The starting design was a 64-residue minibinder of three helices, modelled against RNA pyrophosphohydrolase from Alphaproteobacteria. All structures and binding changes described here were computed, with nothing measured in the lab.

Target sequence: MGPMTDKIDLPYRPCVGLMMLNAEGLVFTGRRIDTEAKAWQMPQGGIDPGEDPQSAALRELKEETGTNNVRILAQTSKPVLYDLPSELLGKVWGGRYRGQSMIWFALRFLGQDAEIDITGPHQEFSTWRWSPPAELPDHIVPFKRPVYEKVLREFSHLL

Starting design: MSIKEEVAKAYERVLARGDEDSMFFIIMFVYDMLAARIGDEEAFKREFRAFLREFRRRWEEARQ

Backbone model:
């Protein structure tokens, strides 16, 4: 197997991302528990083998926020792709992937804030807040900004 | 605090309780941090590779 073929043929890691909007049109965001970066991010996670993207979205939402009391409003028409920098090929995810392929879902939160519980056994966030959608690109880490800008454009009709 | 010390501090929590998604996040966070502070491309690549070697070594140890 040639080295060039290996680089070209690596698949993307399938993932979902979640833009959960409350009744006021604000977006659920959290601060990562694992870093001191001053960033507010939307939930995201991998799609399990054999799992459809919509099921993955609701599972990830429940795991990270403690609730799936939502109505699905939309999903991205094409996956949003993120390519790894060349320096990272073979260095992350066991060398299996060239990047991430993300299907994003816009969701309407139907519950009360008291239903949100970020403290599960796989806690990803140290705190959370409702954030204005327009502020999201300015409050995310630099490497995720282009993805967030694309997601906001895709879902602009819901904002 | 030196760049080396800031980088080491940045991933201590990920070593303690992180998963592969946390590993990817912190690697890219350090990538951005080094790129912002080191203008020379070869110096940046050297520092980033040094970080990757040490971080992956510690990651493997923490997962045994």
């Amino acid at each position: 197997m040639g080295p060039m073929t290996d680089k070209i043929d690596l698949p993307y890691r399938p993932c979902v991302g979640l833009m959960m909007l409350n009744a006021e049109g604000l977006v659920f965001t959290g601060r990562r528990i694992d870093t001191e970066a001053k960033a507010w991010q939307m939930p995201q996670g991998g799609i399990d083998p054999g799992e459809d993207p919509q099921s993955a979205a609701l599972r990830e939402l429940k795991e990270e926020t403690g609730t799936n009391n939502v109505r699905i409003l939309a999903q991205t028409s094409k996956p949003v792709l993120y390519d790894l920098p060349s320096e990272l090929l073979g260095k992350v995810w066991g060398g299996r992937y060239r990047g991430q392929s993300m299907i994003w879902f816009a969701l309407r939160f139907l519950g009360q804030d008291a239903e949100i519980d970020i403290t599960g056994p796989h806690q990803e966030f140290s705190t959370w807040r409702w954030s204005p959608p327009a502020e999201l690109p300015d409050h995310i880490v630099p490497f995720k900004r282009p993805v967030y800008e694309k997601v906001l454009r895709e879902f602009s009709h819901l904002l | 605090m030196s760049i080396k010390e800031e980088v080491a501090k940045a991933y201590e929590r990920v070593l303690a309780r992180g998963d592969e998604d946390s590993m990817f996040f912190i690697i890219m966070f350090v990538y951005d941090m080094l790129a912002a502070r080191i203008g020379d491309e070869e110096a940046f690549k050297r520092e980033f590779r040094a970080f990757l070697r040490e971080f992956r070594r510690r990651w493997e140890e923490a997962r045994q």

Helix 2 of the binder made most of the interface. Its Phe24 sat among the target's Tyr82, Leu84, Trp93 and Phe143, while its Phe25, Met28 and Asp32 also gathered around target Phe143. Helix 1 lay along the target loop from Ile33 to Glu36, and helix 3 rested against the target's Glu87, Leu88 and Lys91. Each mutant was made from the best design so far, which I call the reference, and compared with it.

The first mutant changed glutamate 20 to tyrosine, and its predicted affinity fell below that of the reference. Near the start of helix 2, the glutamate had leaned on target Trp93 and formed a salt bridge with target Arg96. The mutant could not be placed reliably on the target, so the tyrosine's contacts were unknown. An aromatic ring can stack against tryptophan or arginine, but it cannot replace a negative charge, and losing the ion pair may have been the cost.

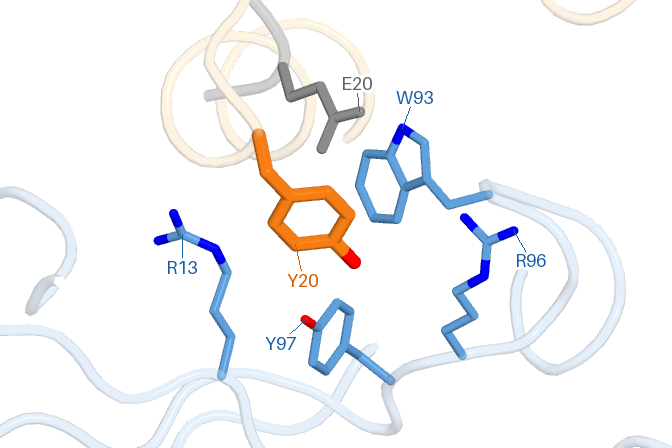
Glutamate 20 to tyrosine, with the old side chain in gray, the new one in orange, and target Arg13, Trp93, Arg96 and Tyr97 in blue. Here and below, any dashes link polar atoms that lie close in one sampled model; the description keeps to bonds found in a majority of the models.

Changing phenylalanine 25 to isoleucine was predicted to make binding weaker. This helix 2 ring had touched the target's Arg32 and Thr35 as well as Val141, Phe143 and Lys144, bridging two separate stretches of chain. No dependable binding geometry emerged with isoleucine. It is also hydrophobic, but being shorter and branched near the backbone, it probably could not span the same gap.

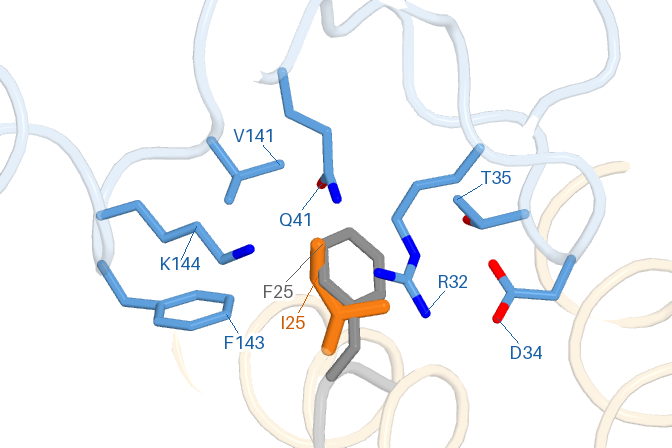
Phenylalanine 25 to isoleucine, laid onto the earlier design's pose, among target residues including Arg32, Thr35, Val141, Phe143 and Lys144.

After lysine 9 was changed to proline, computed affinity for the target improved. Both residues only grazed target Glu36 from helix 1, and the differences appeared elsewhere. Binder Ala10 now met target Thr35, binder Ser22 settled against its hydrogen-bond partner, target Asp34, and binder Met23 reached target Val92. Proline usually disturbs a helix, so a small distortion may have let the binder seat more closely, though I would not generalize from that. This mutant became the reference.

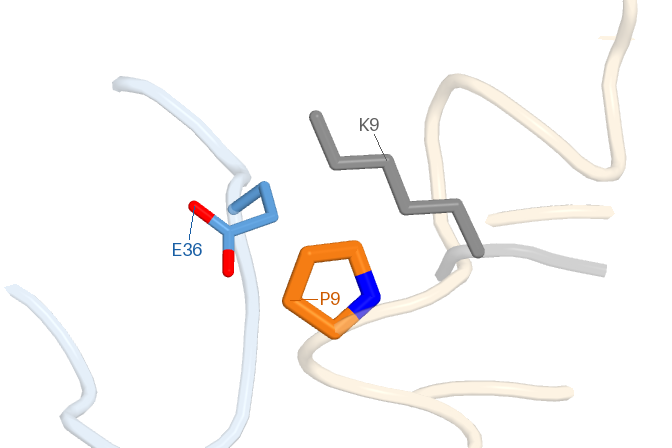
Lysine 9 to proline beside target Glu36, with the old binder laid onto the new pose.

The model suggested that aspartate 21 to threonine left affinity far lower than before. From helix 2, the aspartate had formed a salt bridge with the target's Arg13, a strand residue. Threonine is neutral and a poorer helix former, and the mutant had no trustworthy pose. The size of the drop suggested that this charge pair was an important anchor.

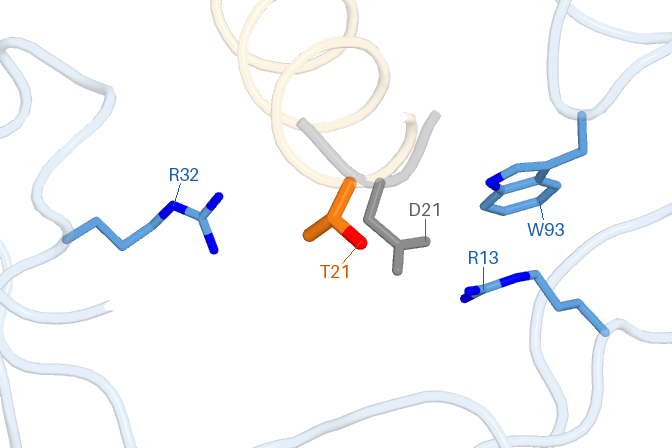
Aspartate 21 to threonine, with target Arg13, Arg32 and Trp93.

With aspartate 32 changed to phenylalanine, the binder was expected to bind more weakly than the reference. Late in helix 2, the aspartate had lain against target Pro142 and Phe143 and hydrogen-bonded to the Phe143 backbone. The new ring touched target Pro85 and Phe143 but could not make that bond. Binder residues 27, 29 and 31 picked up contacts, while Ser22 and Met23 lost their recent packing and Phe24 parted from target Phe143. Extra hydrophobic surface apparently did not repay those losses.

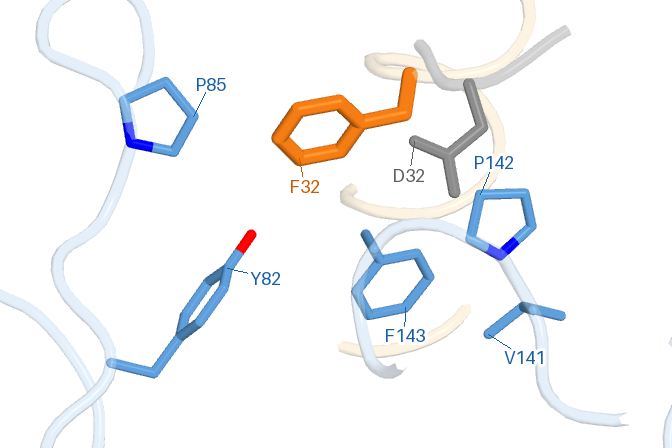
Aspartate 32 to phenylalanine, with target Tyr82, Pro85, Val141, Pro142 and Phe143.

For methionine 23 to leucine, predicted affinity was diminished relative to the reference. The methionine, on helix 2, had rested on Val92 in a target loop, whereas the leucine mutant's position on the target was uncertain. The swap kept the hydrophobic character, so the likelier problem was shape: leucine is branched and has less reach than methionine's flexible chain.

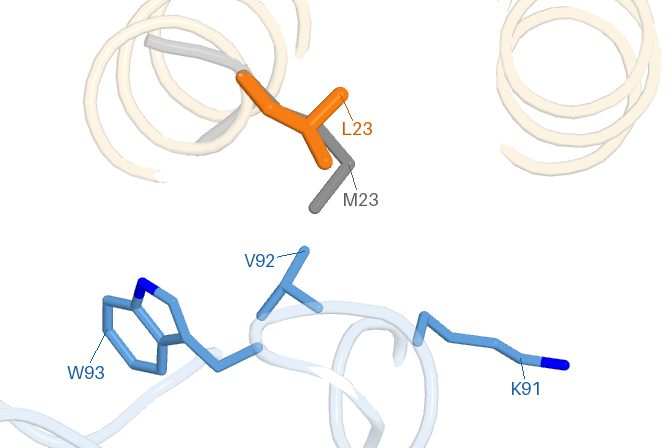
Methionine 23 to leucine, with target Lys91, Val92 and Trp93.

According to the prediction, methionine 28 to leucine would make binding much weaker. In the middle of helix 2, the methionine had fitted between the target's Pro85, Leu88 and Phe143. With leucine there was no reliable complex to inspect. My reading is that a slender chain could bend into this nonpolar recess in a way that a forked one could not.

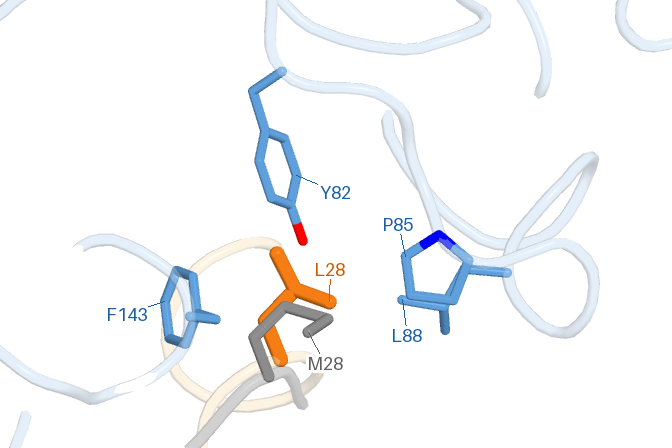
Methionine 28 to leucine, with target Tyr82, Pro85, Leu88 and Phe143.

Modelled affinity after changing lysine 45 to valine was reduced. This helix 3 lysine had only brushed target Glu87, and the mutant gave no convincing pose, so the contacts explained little. Opposite charges attract even without close packing, and valine is less comfortable in a helix than lysine. Either effect could have contributed.

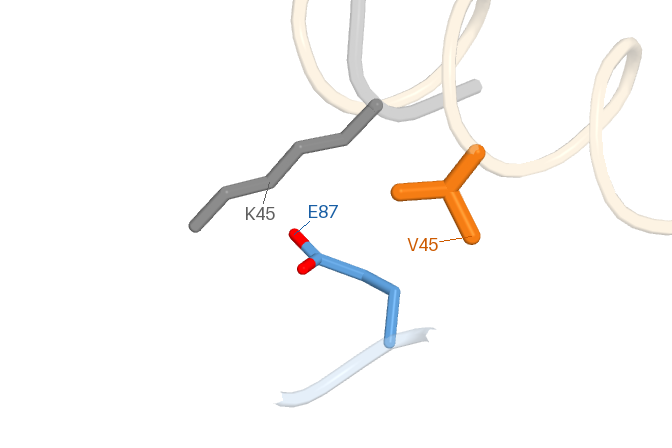
Lysine 45 to valine, with target Glu87.

The model put affinity higher than before when isoleucine 26 was changed to phenylalanine. Neither side chain made a steady contact with the target from this helix 2 position. Elsewhere, binder Asp21 gained a hydrogen bond to target Trp93, and binder Leu52 lost touch with target Leu88. The benefit was presumably indirect, perhaps from the larger ring adjusting how the binder's helices fitted together. Phe26 joined Pro9 in the reference.

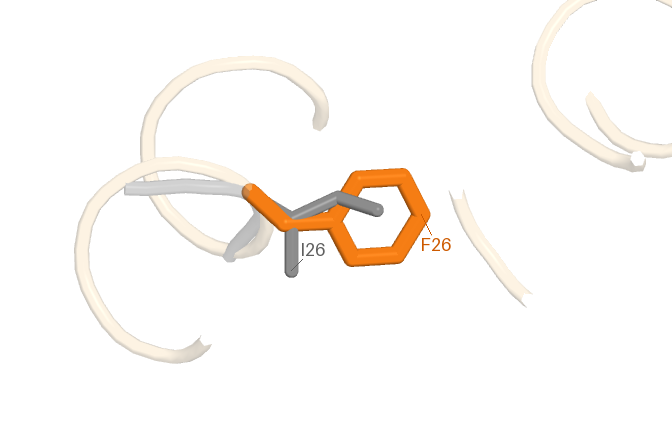
Isoleucine 26 to phenylalanine, with no target residue close enough to be drawn.

The next mutant changed tyrosine 31 to leucine and was predicted to bind far more weakly than the reference. The helix 2 tyrosine had lain against target Pro85, and without it the binder could not be confidently positioned. Aromatic faces pair well with proline rings, and leucine probably offered neither the flat surface nor the reach for that interaction.

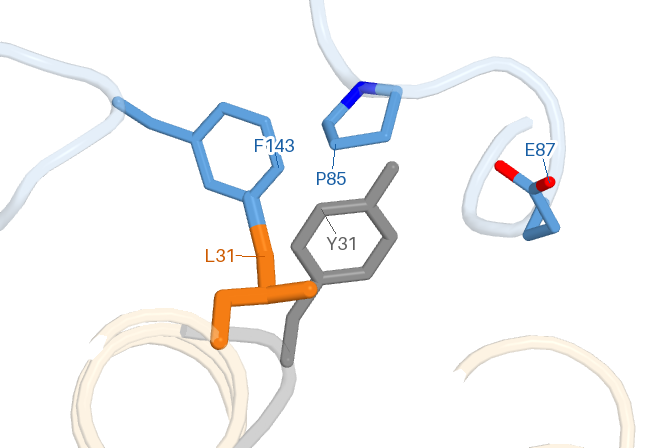
Tyrosine 31 to leucine, with target Pro85, Glu87 and Phe143.

With methionine 28 changed to glutamate, computed affinity dropped far below the reference. No credible pose was found, but glutamate would have brought a charge into the recess lined by target Pro85, Leu88 and Phe143, where shedding its water would be costly. Together with the leucine result, this suggested that the site needed both methionine's nonpolar character and its shape.

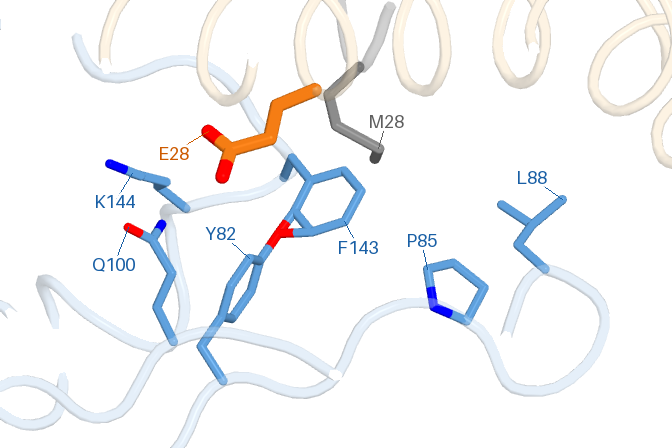
Methionine 28 to glutamate, with target Tyr82, Pro85, Leu88, Gln100, Phe143 and Lys144.

Changing phenylalanine 29 to aspartate was predicted to make binding stronger. The helix 2 ring had touched target Ala37, whereas the aspartate sat against Thr35 in the same loop. Binder Pro9 and Ala10 both closed onto target Glu36, with Ala10 adding a hydrogen bond through its backbone, although binder Phe25 let go of target Thr35 and Val141. A small polar residue may have suited this largely polar loop and left it room to approach helix 1. Asp29 was carried forward.

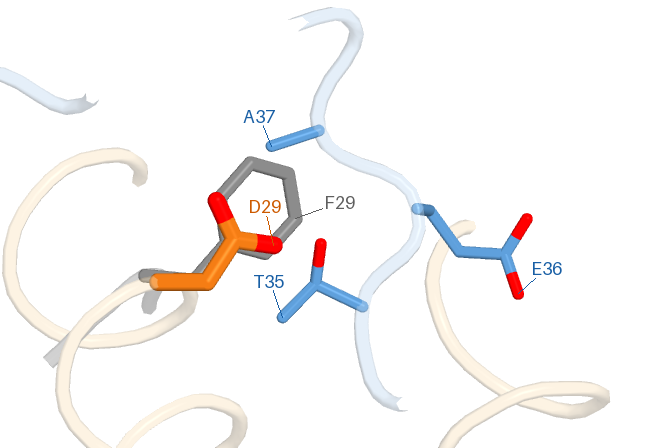
Phenylalanine 29 to aspartate, with target Thr35, Glu36 and Ala37.

Expected affinity for the target improved after isoleucine 27 was changed to leucine. Both side chains reached from helix 2 to target Leu88, but in the mutant, binder Leu52 regained its contact with that same residue. Moving the branch point away from the backbone may have let helices 2 and 3 close around Leu88 together, and leucine also favors helices more. This change entered the reference.

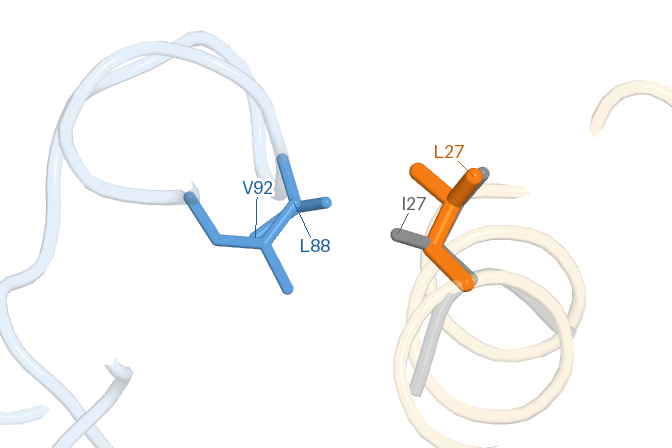
Isoleucine 27 to leucine, with target Leu88 and Val92.

The model suggested that aspartate 19 to glutamate left affinity about where it was. In the reference, this residue in the loop between helices 1 and 2 had no consistent target partner. The longer glutamate formed a hydrogen bond with target His122. Such a bond between loops may gain little once competition from water and lost flexibility are paid for. The reference kept Asp19.

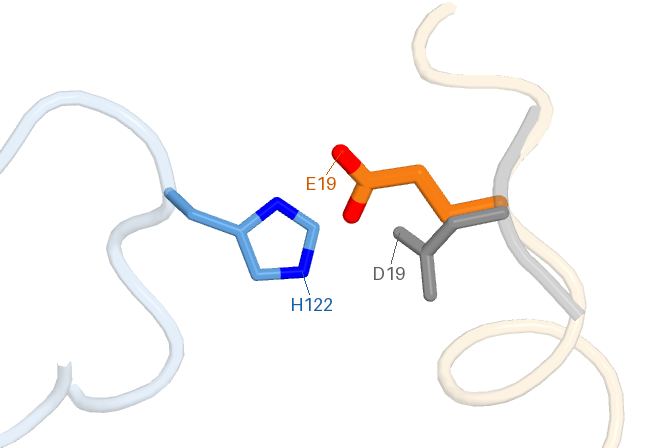
Aspartate 19 to glutamate, with target His122.

When alanine 10 was changed to glutamate, the binder was computed to bind far more weakly than the reference. The helix 1 alanine had been tucked against target Thr35 and Glu36, with its backbone hydrogen-bonded to the latter. In the mutant the pose shifted, bringing Glu10 and the binder's Val7, Phe26 and Asp29 against target Ile33. Binder Pro9 left Glu36, and binder Arg13 lost both its salt bridge to Glu36 and its hydrogen bond to the Ile33 backbone. Glutamate was probably too large for the spot, and its charge ill suited to an acidic loop.

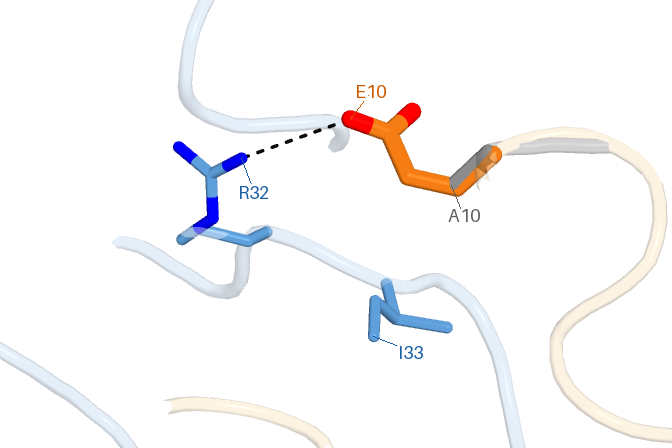
Alanine 10 to glutamate near target Arg32 and Ile33, with the old binder laid onto the new pose.

For methionine 23 to lysine, predicted affinity stayed about level with the reference. Lysine preserved the contact with target Val92 and added a hydrogen bond to the backbone of target Lys91. Meanwhile, binder Arg56 lost its own bond to that backbone and sat near Lys91's like charge, so gain and loss may have cancelled. Given the earlier leucine result, a long unbranched chain seemed to matter more here than overall hydrophobicity. Met23 stayed.

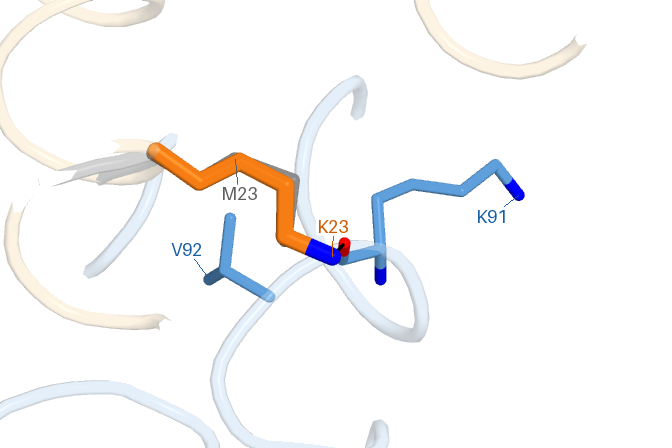
Methionine 23 to lysine, with target Lys91 and Val92.

The best design overall combined lysine 9 to proline, isoleucine 26 to phenylalanine, isoleucine 27 to leucine and phenylalanine 29 to aspartate. Its predicted binding was far better than that of the starting design, and its interface was modelled with confidence.

Final design: MSIKEEVAPAYERVLARGDEDSMFFFLMDVYDMLAARIGDEEAFKREFRAFLREFRRRWEEARQ

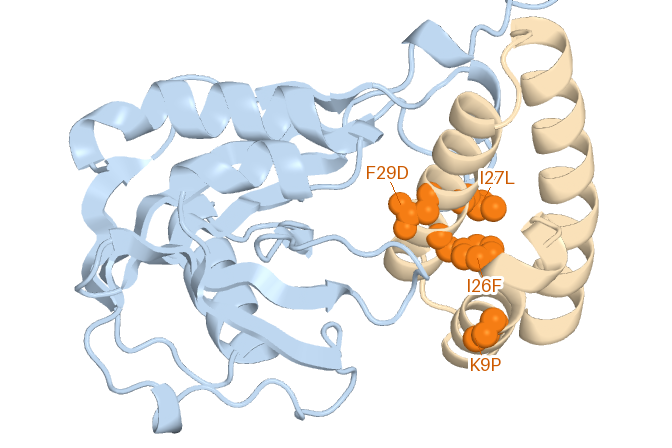
The whole final complex, with the target in pale blue, the binder in pale orange, and side chains that differ from the start as orange spheres.

For this target, the predictions favored a binder whose helix 2 presented closely fitted nonpolar side chains: aromatic rings at 25 and 31, methionine at 28, leucine at 27 and a long unbranched chain at 23. Phe24 sat at the heart of that surface, though it was never varied. Around it they favored acidic residues with specific partners, namely Glu20 by target Trp93, Asp21 paired with target Arg13, and Asp32 bonded to the target's Phe143 backbone. On helix 3, Phe48 and Leu52 covered target Leu88, and lysine was preferred at 45, where it finally formed a salt bridge with target Glu87.

Toward the target's Ile33 to Ala37 loop, the predictions favored compact residues, with Pro9, Ala10 and Asp29 lying close while binder Arg13 held target Glu36. Phe26 appeared to help indirectly. They argued against a bulky acidic residue at 10, a buried charge at 28, removing the acidic anchors, and assuming that a branched hydrophobic residue could stand in for an interface methionine or aromatic ring.